# Refining a minibinder against a DUF3786 domain-containing protein

The target, from a Deltaproteobacteria bacterium: MARIDDYKESFRLASEELKKVNPHRLAKLSGASIEVTGEGYPQIKLPFFNKEHILTIGEKVDIVCAGDGKDVPLPEKIVISHYLLKADGSRLTGNLINFRQIPDGHFYYSAFQTRSTDPLCMTFGKNPKSLLECGIELGAIPSKYGDYSIRVSVLPRVPLILVVWKGDDEFPPEASILFDDSIVNYLPVEDIAVISGMTVYRLMGLKRQLQSKDNKK

The starting binder, of 66 residues: MKKGKKITKEEREIIKEAAVKDAKQQGGDEAVEEVKKYVKEASNEELYYIANYLADFNEKAYALLQ

Backbone model:
Amino acid sequence: MARIDDYKESFRLASEELKKVNPHRLAKLSGASIEVTGEGYPQIKLPFFNKEHILTIGEKVDIVCAGDGKDVPLPEKIVISHYLLKADGSRLTGNLINFRQIPDGHFYYSAFQTRSTDPLCMTFGKNPKSLLECGIELGAIPSKYGDYSIRVSVLPRVPLILVVWKGDDEFPPEASILFDDSIVNYLPVEDIAVISGMTVYRLMGLKRQLQSKDNKK
Amino acid sequence: MKKGKKITKEEREIIKEAAVKDAKQQGGDEAVEEVKKYVKEASNEELYYIANYLADFNEKAYALLQ
């Protein structure tokens, strides 16, 4: 996984590619919206984890989270940029696949598990009811898979379905993440693992917040 | 730092610093205070997964896992 210098180079390269494509096409094929500033710069707007993000294509490309305009971490800028560049307009198919079914998923599966499904299971396996409660802060909605599941729209055309089985005296809890099979038209496999980790990390933090509000420490 | 092994004070401080840097980028002072509490209270297993997540973005966290 990349060091900070590798992320700077990745974002530089993605920024160069973003400048070469018609920005109206970027917005159309990704499900984002587009406006042009008074200075003539395109602004592509899309939700990322239920918060509006604005990508401005000026002399330099940059991305801010709407509202406070604070800097977006480089890994998130990279994922958003790769999404915009790879997006081809494919519709959701409704055919759900697991990570290993994604082309080249085998190479990243161990990292995917350590970043996402393992901590998802650790965090929610004993109390999976809190999965939805935490997920609401990310704009999640309930899903019908497994014992407990939520659907998180990470990007406009990239939903993740996080599934938890509680288990019992004979079987430990389990967790999985399912993807619409169209995801291969929007993100490379490395980025799919990254957004899966981002999703679970956010949920871990949100669970701690809910525990603090309950005054059960 | 390996799965299942005790986490040293030094390792916990490295994870805390990495998590604080990440929180500053995403949420400012309120998020920083929340993550400091989280890391202080986290179990060894939680810290292992936190470190694995942060290692993608933080060289010191990455070094802990080597």

The site is largely helical. It includes the target's Arg3 and Tyr7, Pro73 to Glu76, Thr114 to Met122, and Gly197 to Gln209. The starting binder met it mainly through helix 3. Each candidate was compared with the template, the best design up to that point. All structures and binding changes described here were computed, not measured.

## 1. Position 57

With tyrosine in place of Phe57, in binder helix 3, the candidate was predicted to associate far more readily than the starting design. Phenylalanine had rested against the target's Tyr7 and Pro75. Tyrosine lay against Pro73, Pro75 and Glu76 and hydrogen-bonded to Glu76, suggesting that a hydroxyl suited this partly polar patch. This candidate became the template.

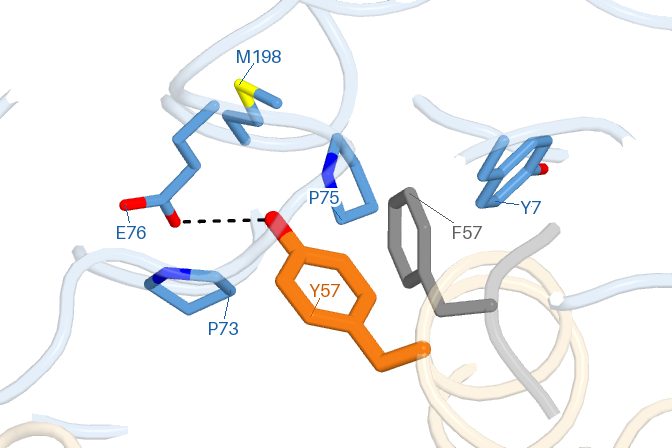
Tyrosine (orange) in place of Phe57 (gray), with target residues in blue, including Pro73, Pro75 and Glu76. These views use one predicted model apiece and draw its polar contacts as dashes; the text follows the consensus of the predictions, so the two can differ.

## 2. Position 46

With asparagine in place of Glu46, in helix 3, predicted affinity was lower. Both side chains touched the target's Met122, while the binder's Glu34 switched its hydrogen bond from Gln209 to Ser212. These contacts did not clearly explain the decline. Glutamate stayed.

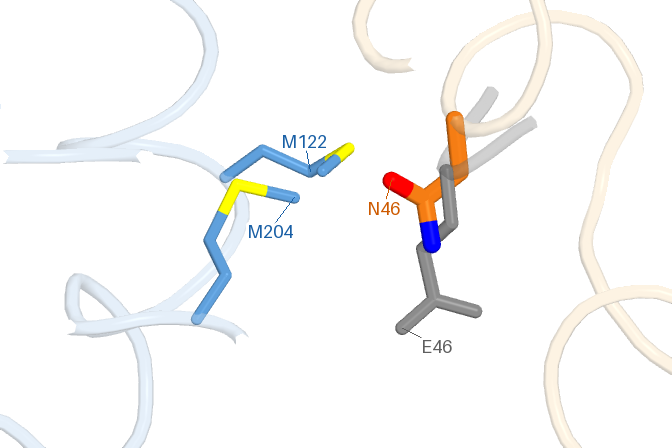
Asparagine in place of Glu46, with target Met122 and Met204.

## 3. Positions 38, 53 and 54

This candidate had tryptophan in place of Tyr38 in helix 2, with leucine in place of Tyr53 and tryptophan in place of Leu54 in helix 3. Its modelled affinity was far below the template's. The original residues had met the target around Gly197, Tyr201 and Arg208. The candidate could not be placed reliably on the target, so no single change could be blamed. None was carried forward.

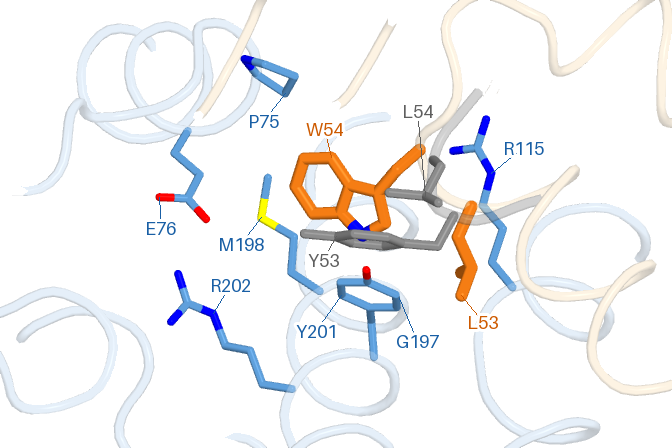
Leucine in place of Tyr53 and tryptophan in place of Leu54, with target Gly197, Met198 and Tyr201.

## 4. Position 26

Set against the template, the candidate with leucine in place of Gln26, in helix 1, was a much weaker predicted binder. Leucine still touched the target's Pro73, but the binder's Gln25 left that proline and Tyr57 lost its bond to Glu76. A purely nonpolar side chain may have unsettled this patch. Glutamine was retained.

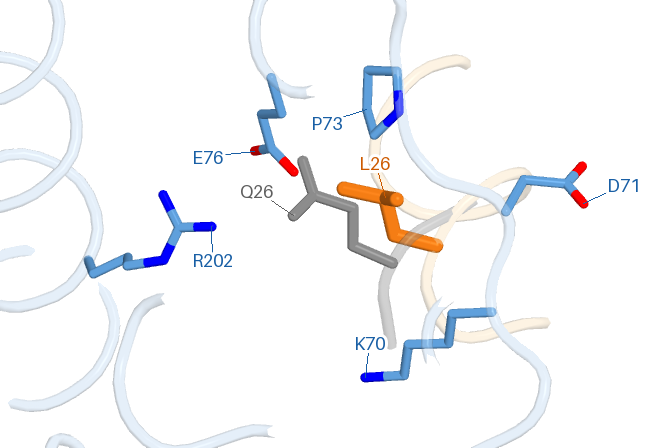
Leucine in place of Gln26, with target Pro73 and Glu76.

## 5. Position 53

With valine in place of Tyr53, the computed interaction lost much of its strength. The ring had covered the target's Gly197, Met198 and Tyr201. Valine reached Arg115 but gave up Met198, and was probably too small to fill the space that glycine leaves. The template stood.

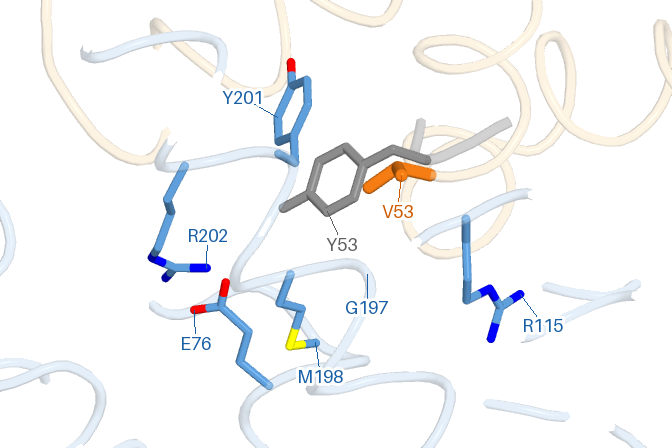
Valine in place of Tyr53, with target Arg115, Gly197, Met198 and Tyr201.

## 6. Position 56

Serine in place of Asp56, in helix 3, gave a candidate expected to associate far less readily. Aspartate had formed salt bridges with the target's Arg3 and Arg115 and hydrogen-bonded to Tyr7. Serine offered only a backbone bond to Tyr7, and the binder's Tyr57 lost Glu76. The arginines apparently needed a negative partner, and aspartate was kept.

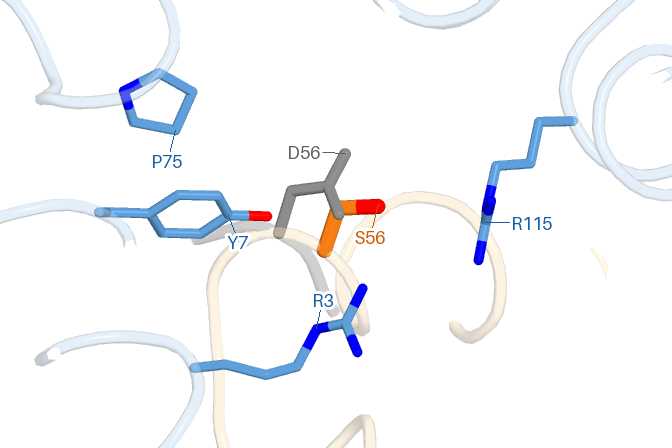
Serine in place of Asp56, with target Arg3, Tyr7 and Arg115.

## 7. Position 59

After tyrosine was put in place of Glu59, in helix 4, predicted affinity fell sharply. Glutamate had lain against the target's Ala2 and Arg3 and hydrogen-bonded to the backbone of Arg3 and Ile4. Tyrosine merely grazed Ala2. A carboxylate probably suited the exposed backbone amides at the start of this target helix. The change was dropped.

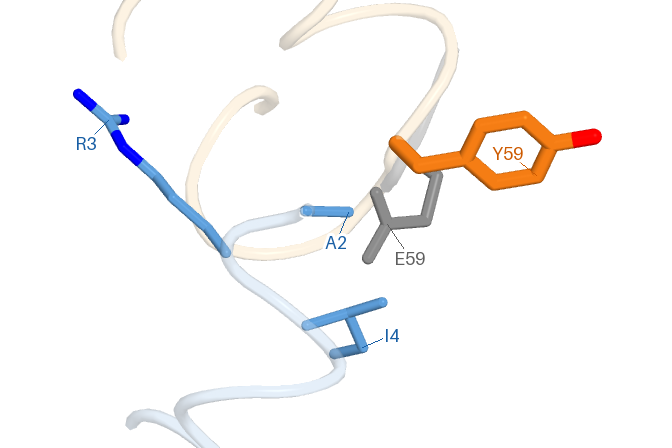
Tyrosine in place of Glu59, with target Ala2, Arg3 and Ile4.

## 8. Position 38

With tryptophan alone in place of Tyr38, modelled affinity was far higher than the template's. Tyrosine had leaned only on the target's Arg208, whereas tryptophan spread across Tyr201, Met204, Gly205 and Arg208. Its broader ring probably filled the hollow over Gly205. This candidate became the template, and it showed that this change had not by itself spoiled candidate 3.

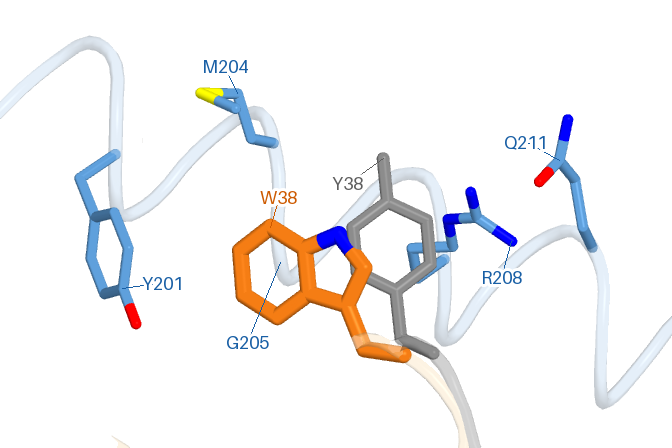
Tryptophan in place of Tyr38, with target Tyr201, Met204, Gly205 and Arg208.

## 9. Position 56

Proline in place of Asp56 made a much weaker predicted binder than the template. Proline touched the target's Arg115 and made backbone hydrogen bonds to Arg3 and Tyr7, but the salt bridges vanished. As with serine, the missing charge was the likely cause, although proline may also have strained the helix. Aspartate remained.

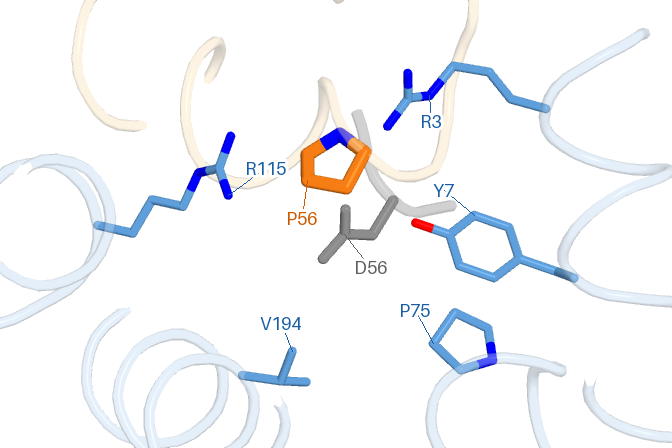
Proline in place of Asp56, with target Arg3, Tyr7 and Arg115.

## 10. Position 53

With phenylalanine in place of Tyr53, the computed interaction kept roughly the template's strength. Phenylalanine preserved the contacts with the target's Met198 and Tyr201 and also touched Gly197. Taken with the valine result, this suggested that the ring mattered and the hydroxyl did not. The template kept tyrosine.

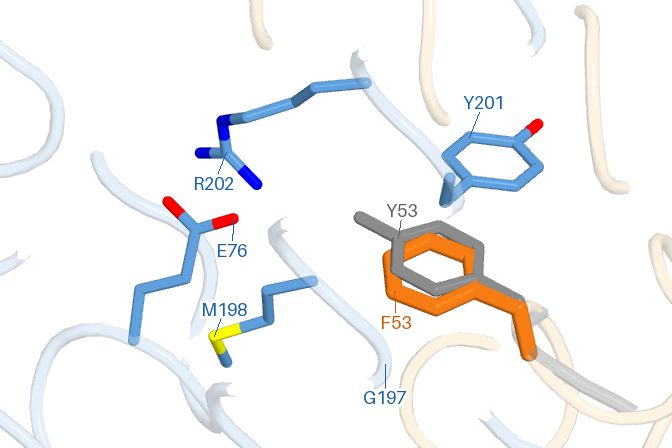
Phenylalanine in place of Tyr53, with target Gly197, Met198 and Tyr201.

## 11. Position 50

The candidate with glutamate in place of Ile50, in helix 3, was predicted to associate far less readily. Isoleucine had nestled against the target's Tyr201. Glutamate added a hydrogen bond to that residue and a salt bridge to Arg208, but the binder's Trp38 lost Tyr201 and Met204. The new bonds probably could not repay the cost of a charge in a nonpolar cluster. Isoleucine stayed.

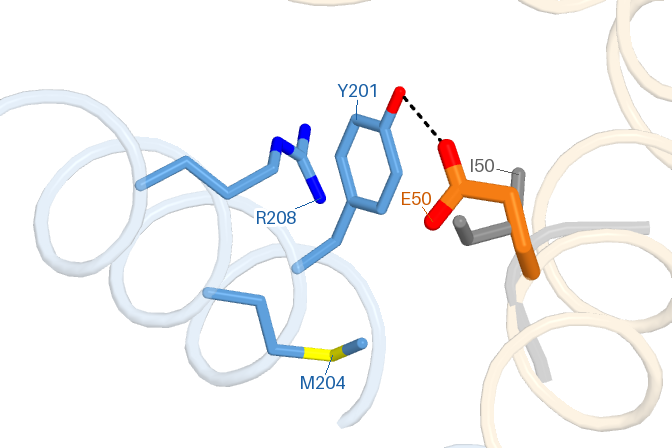
Glutamate in place of Ile50, with target Tyr201, Met204 and Arg208.

## 12. Position 54

With tyrosine in place of Leu54, predicted affinity was about the same. Leucine had only brushed the target's Tyr201, while tyrosine pressed against it and formed a hydrogen bond. Losses elsewhere, including the salt bridge from binder Glu46 to target Arg208, may have offset this. The change was not adopted.

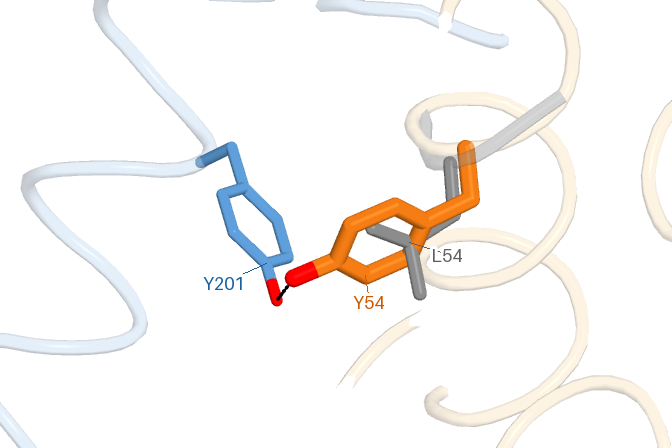
Tyrosine in place of Leu54, with target Tyr201.

## 13. Position 48

Phenylalanine in place of Tyr48, in helix 3, left modelled affinity close to the template's. Either ring rested on the target's Thr114, so the hydroxyl seemed to contribute little. The template was unchanged.

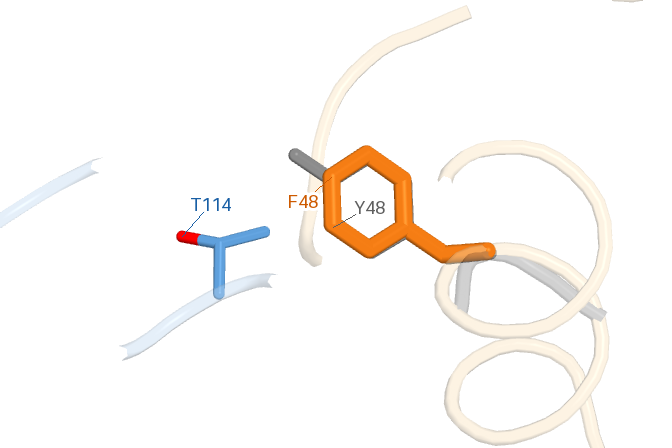
Phenylalanine in place of Tyr48, with target Thr114.

## 14. Position 35

The candidate with leucine in place of Val35, in helix 2, was a far weaker predicted binder. Valine had made no consistent target contact, and leucine scarcely reached the target's Tyr201. Binder contacts with Pro73, Pro75 and Glu76 were lost, perhaps because the larger side chain disturbed the binder's own packing. Valine was kept.

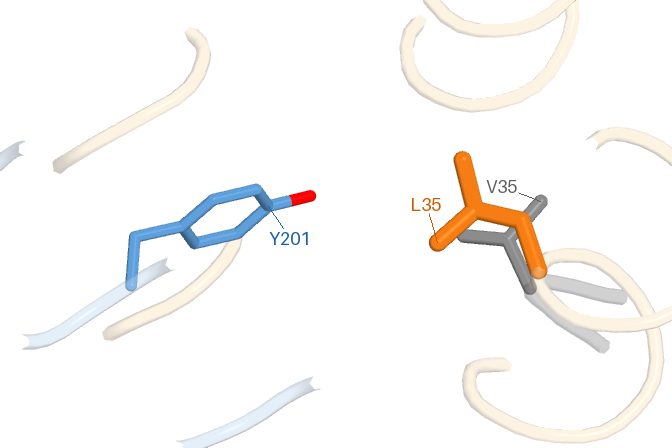
Leucine in place of Val35, with target Tyr201.

## 15. Position 54

With tryptophan alone in place of Leu54, the computed interaction weakened greatly. Like tyrosine, tryptophan gained packing and a hydrogen bond with the target's Tyr201. However, the binder's Asp56 now bonded to Tyr7 only through backbone, and its Lys3 lost a salt bridge to Asp118. Since tyrosine had been tolerated, the bulkier ring may have displaced the binder. Leucine remained.

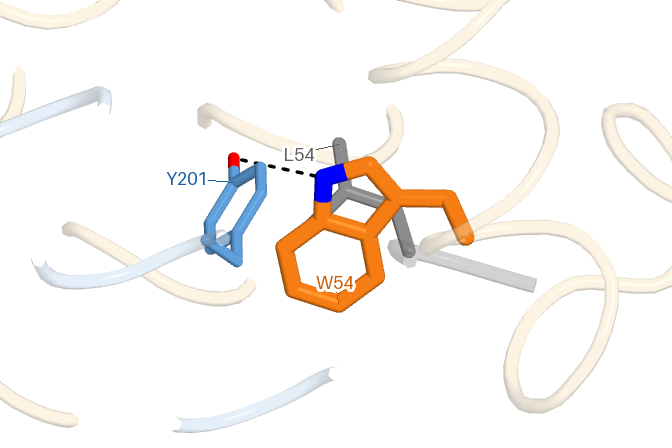
Tryptophan in place of Leu54, with target Tyr201.

## 16. Position 59

With leucine in place of Glu59, the candidate was expected to associate less readily. In this template glutamate touched the target's Met1 and Ile4, whereas leucine found no lasting contact. As with tyrosine, a more hydrophobic side chain seemed ill suited to the target's exposed amino terminus. Glutamate was retained.

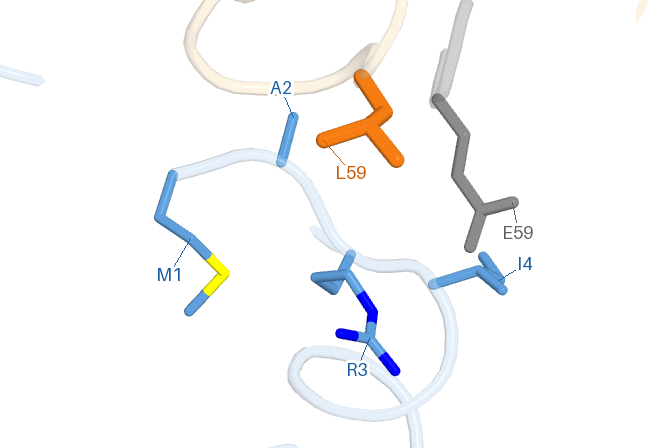
Leucine in place of Glu59, with target Met1, Ala2, Arg3 and Ile4.

## 17. Positions 22, 37 and 53

With leucine in place of Asp22 in helix 1, glutamate in place of Lys37 in helix 2, and phenylalanine in place of Tyr53, predicted affinity was higher. Aspartate had hardly reached the target's Tyr201, whereas leucine settled against Pro73. Position 37 traded a glancing contact with Ser212 for one with Arg208, and Phe53 covered Gly197, Met198 and Tyr201. The binder's Gln25 also gained a hydrogen bond to Asp71.

Phenylalanine alone had been neutral, so the gain probably involved the other changes, whose effects could not be separated. All three entered the template.

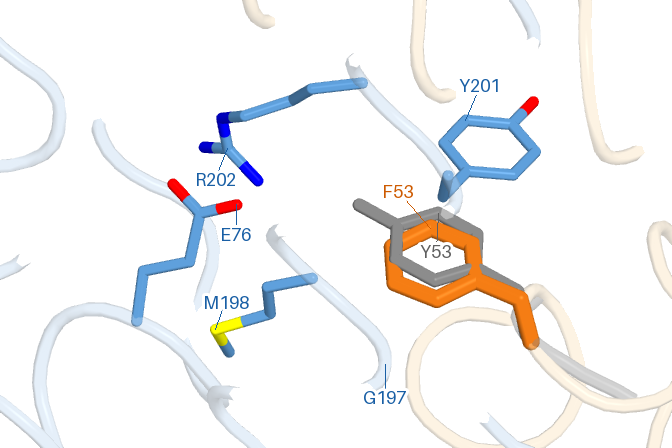
Phenylalanine in place of Tyr53, with target Gly197, Met198 and Tyr201.

## 18. Positions 12, 25 and 26

This candidate had lysine in place of Arg12, histidine in place of Gln25 and tyrosine in place of Gln26, all in helix 1. Its modelled affinity roughly matched the template's. Neither residue at position 12 engaged the target. Histidine kept the contact with the target's Pro73 but lost Asp71. Tyrosine preserved glutamine's contact with Pro73 and its hydrogen bond to Glu76, and added packing on Glu76. Gains and losses may have cancelled, and none of the changes was kept.

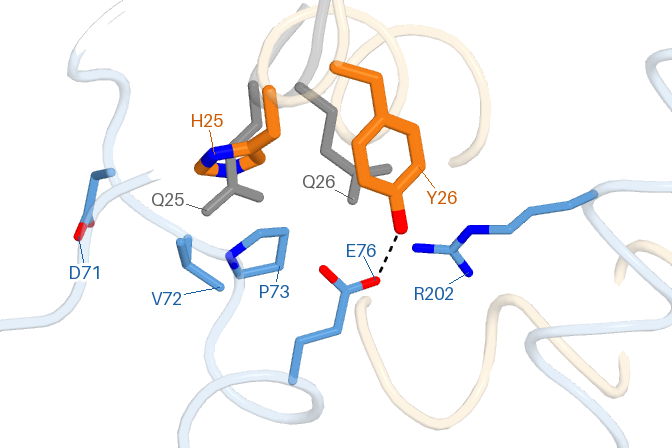
Histidine in place of Gln25 and tyrosine in place of Gln26, with target Asp71, Pro73 and Glu76.

## The final design

Candidate 17 was the best overall: MKKGKKITKEEREIIKEAAVKLAKQQGGDEAVEEVKEWVKEASNEELYYIANFLADYNEKAYALLQ

It differed from the start at Leu22, Glu37, Trp38, Phe53 and Tyr57. It was predicted to bind far more strongly, with a confidently modelled interface.

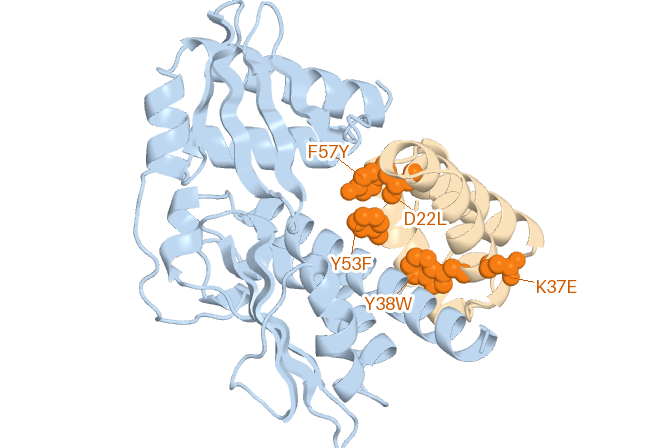
The final complex, with the target pale blue, the binder pale orange and the changed side chains as orange spheres.

## What the target wants from a binder

The predictions favored a nonpolar cluster around the target's Tyr201: tryptophan at binder position 38, isoleucine at 50, and phenylalanine or tyrosine at 53. Beside the target's Pro73 and Glu76, they favored tyrosine at 57 and a side chain capable of hydrogen bonding at 26. Leucine at 22 also met Pro73, though it was never tested alone. Acidic residues were preferred at 56, between the target's Arg3 and Arg115, and at 59, by its amino terminus. Glutamate also did better than asparagine at 46.

The predictions argued against removing those acids, placing a charge at 50, shrinking the ring at 53, and using leucine at 26 or 35 or tryptophan at 54. A new hydrogen bond was no guarantee of improvement when established contacts were lost along with it.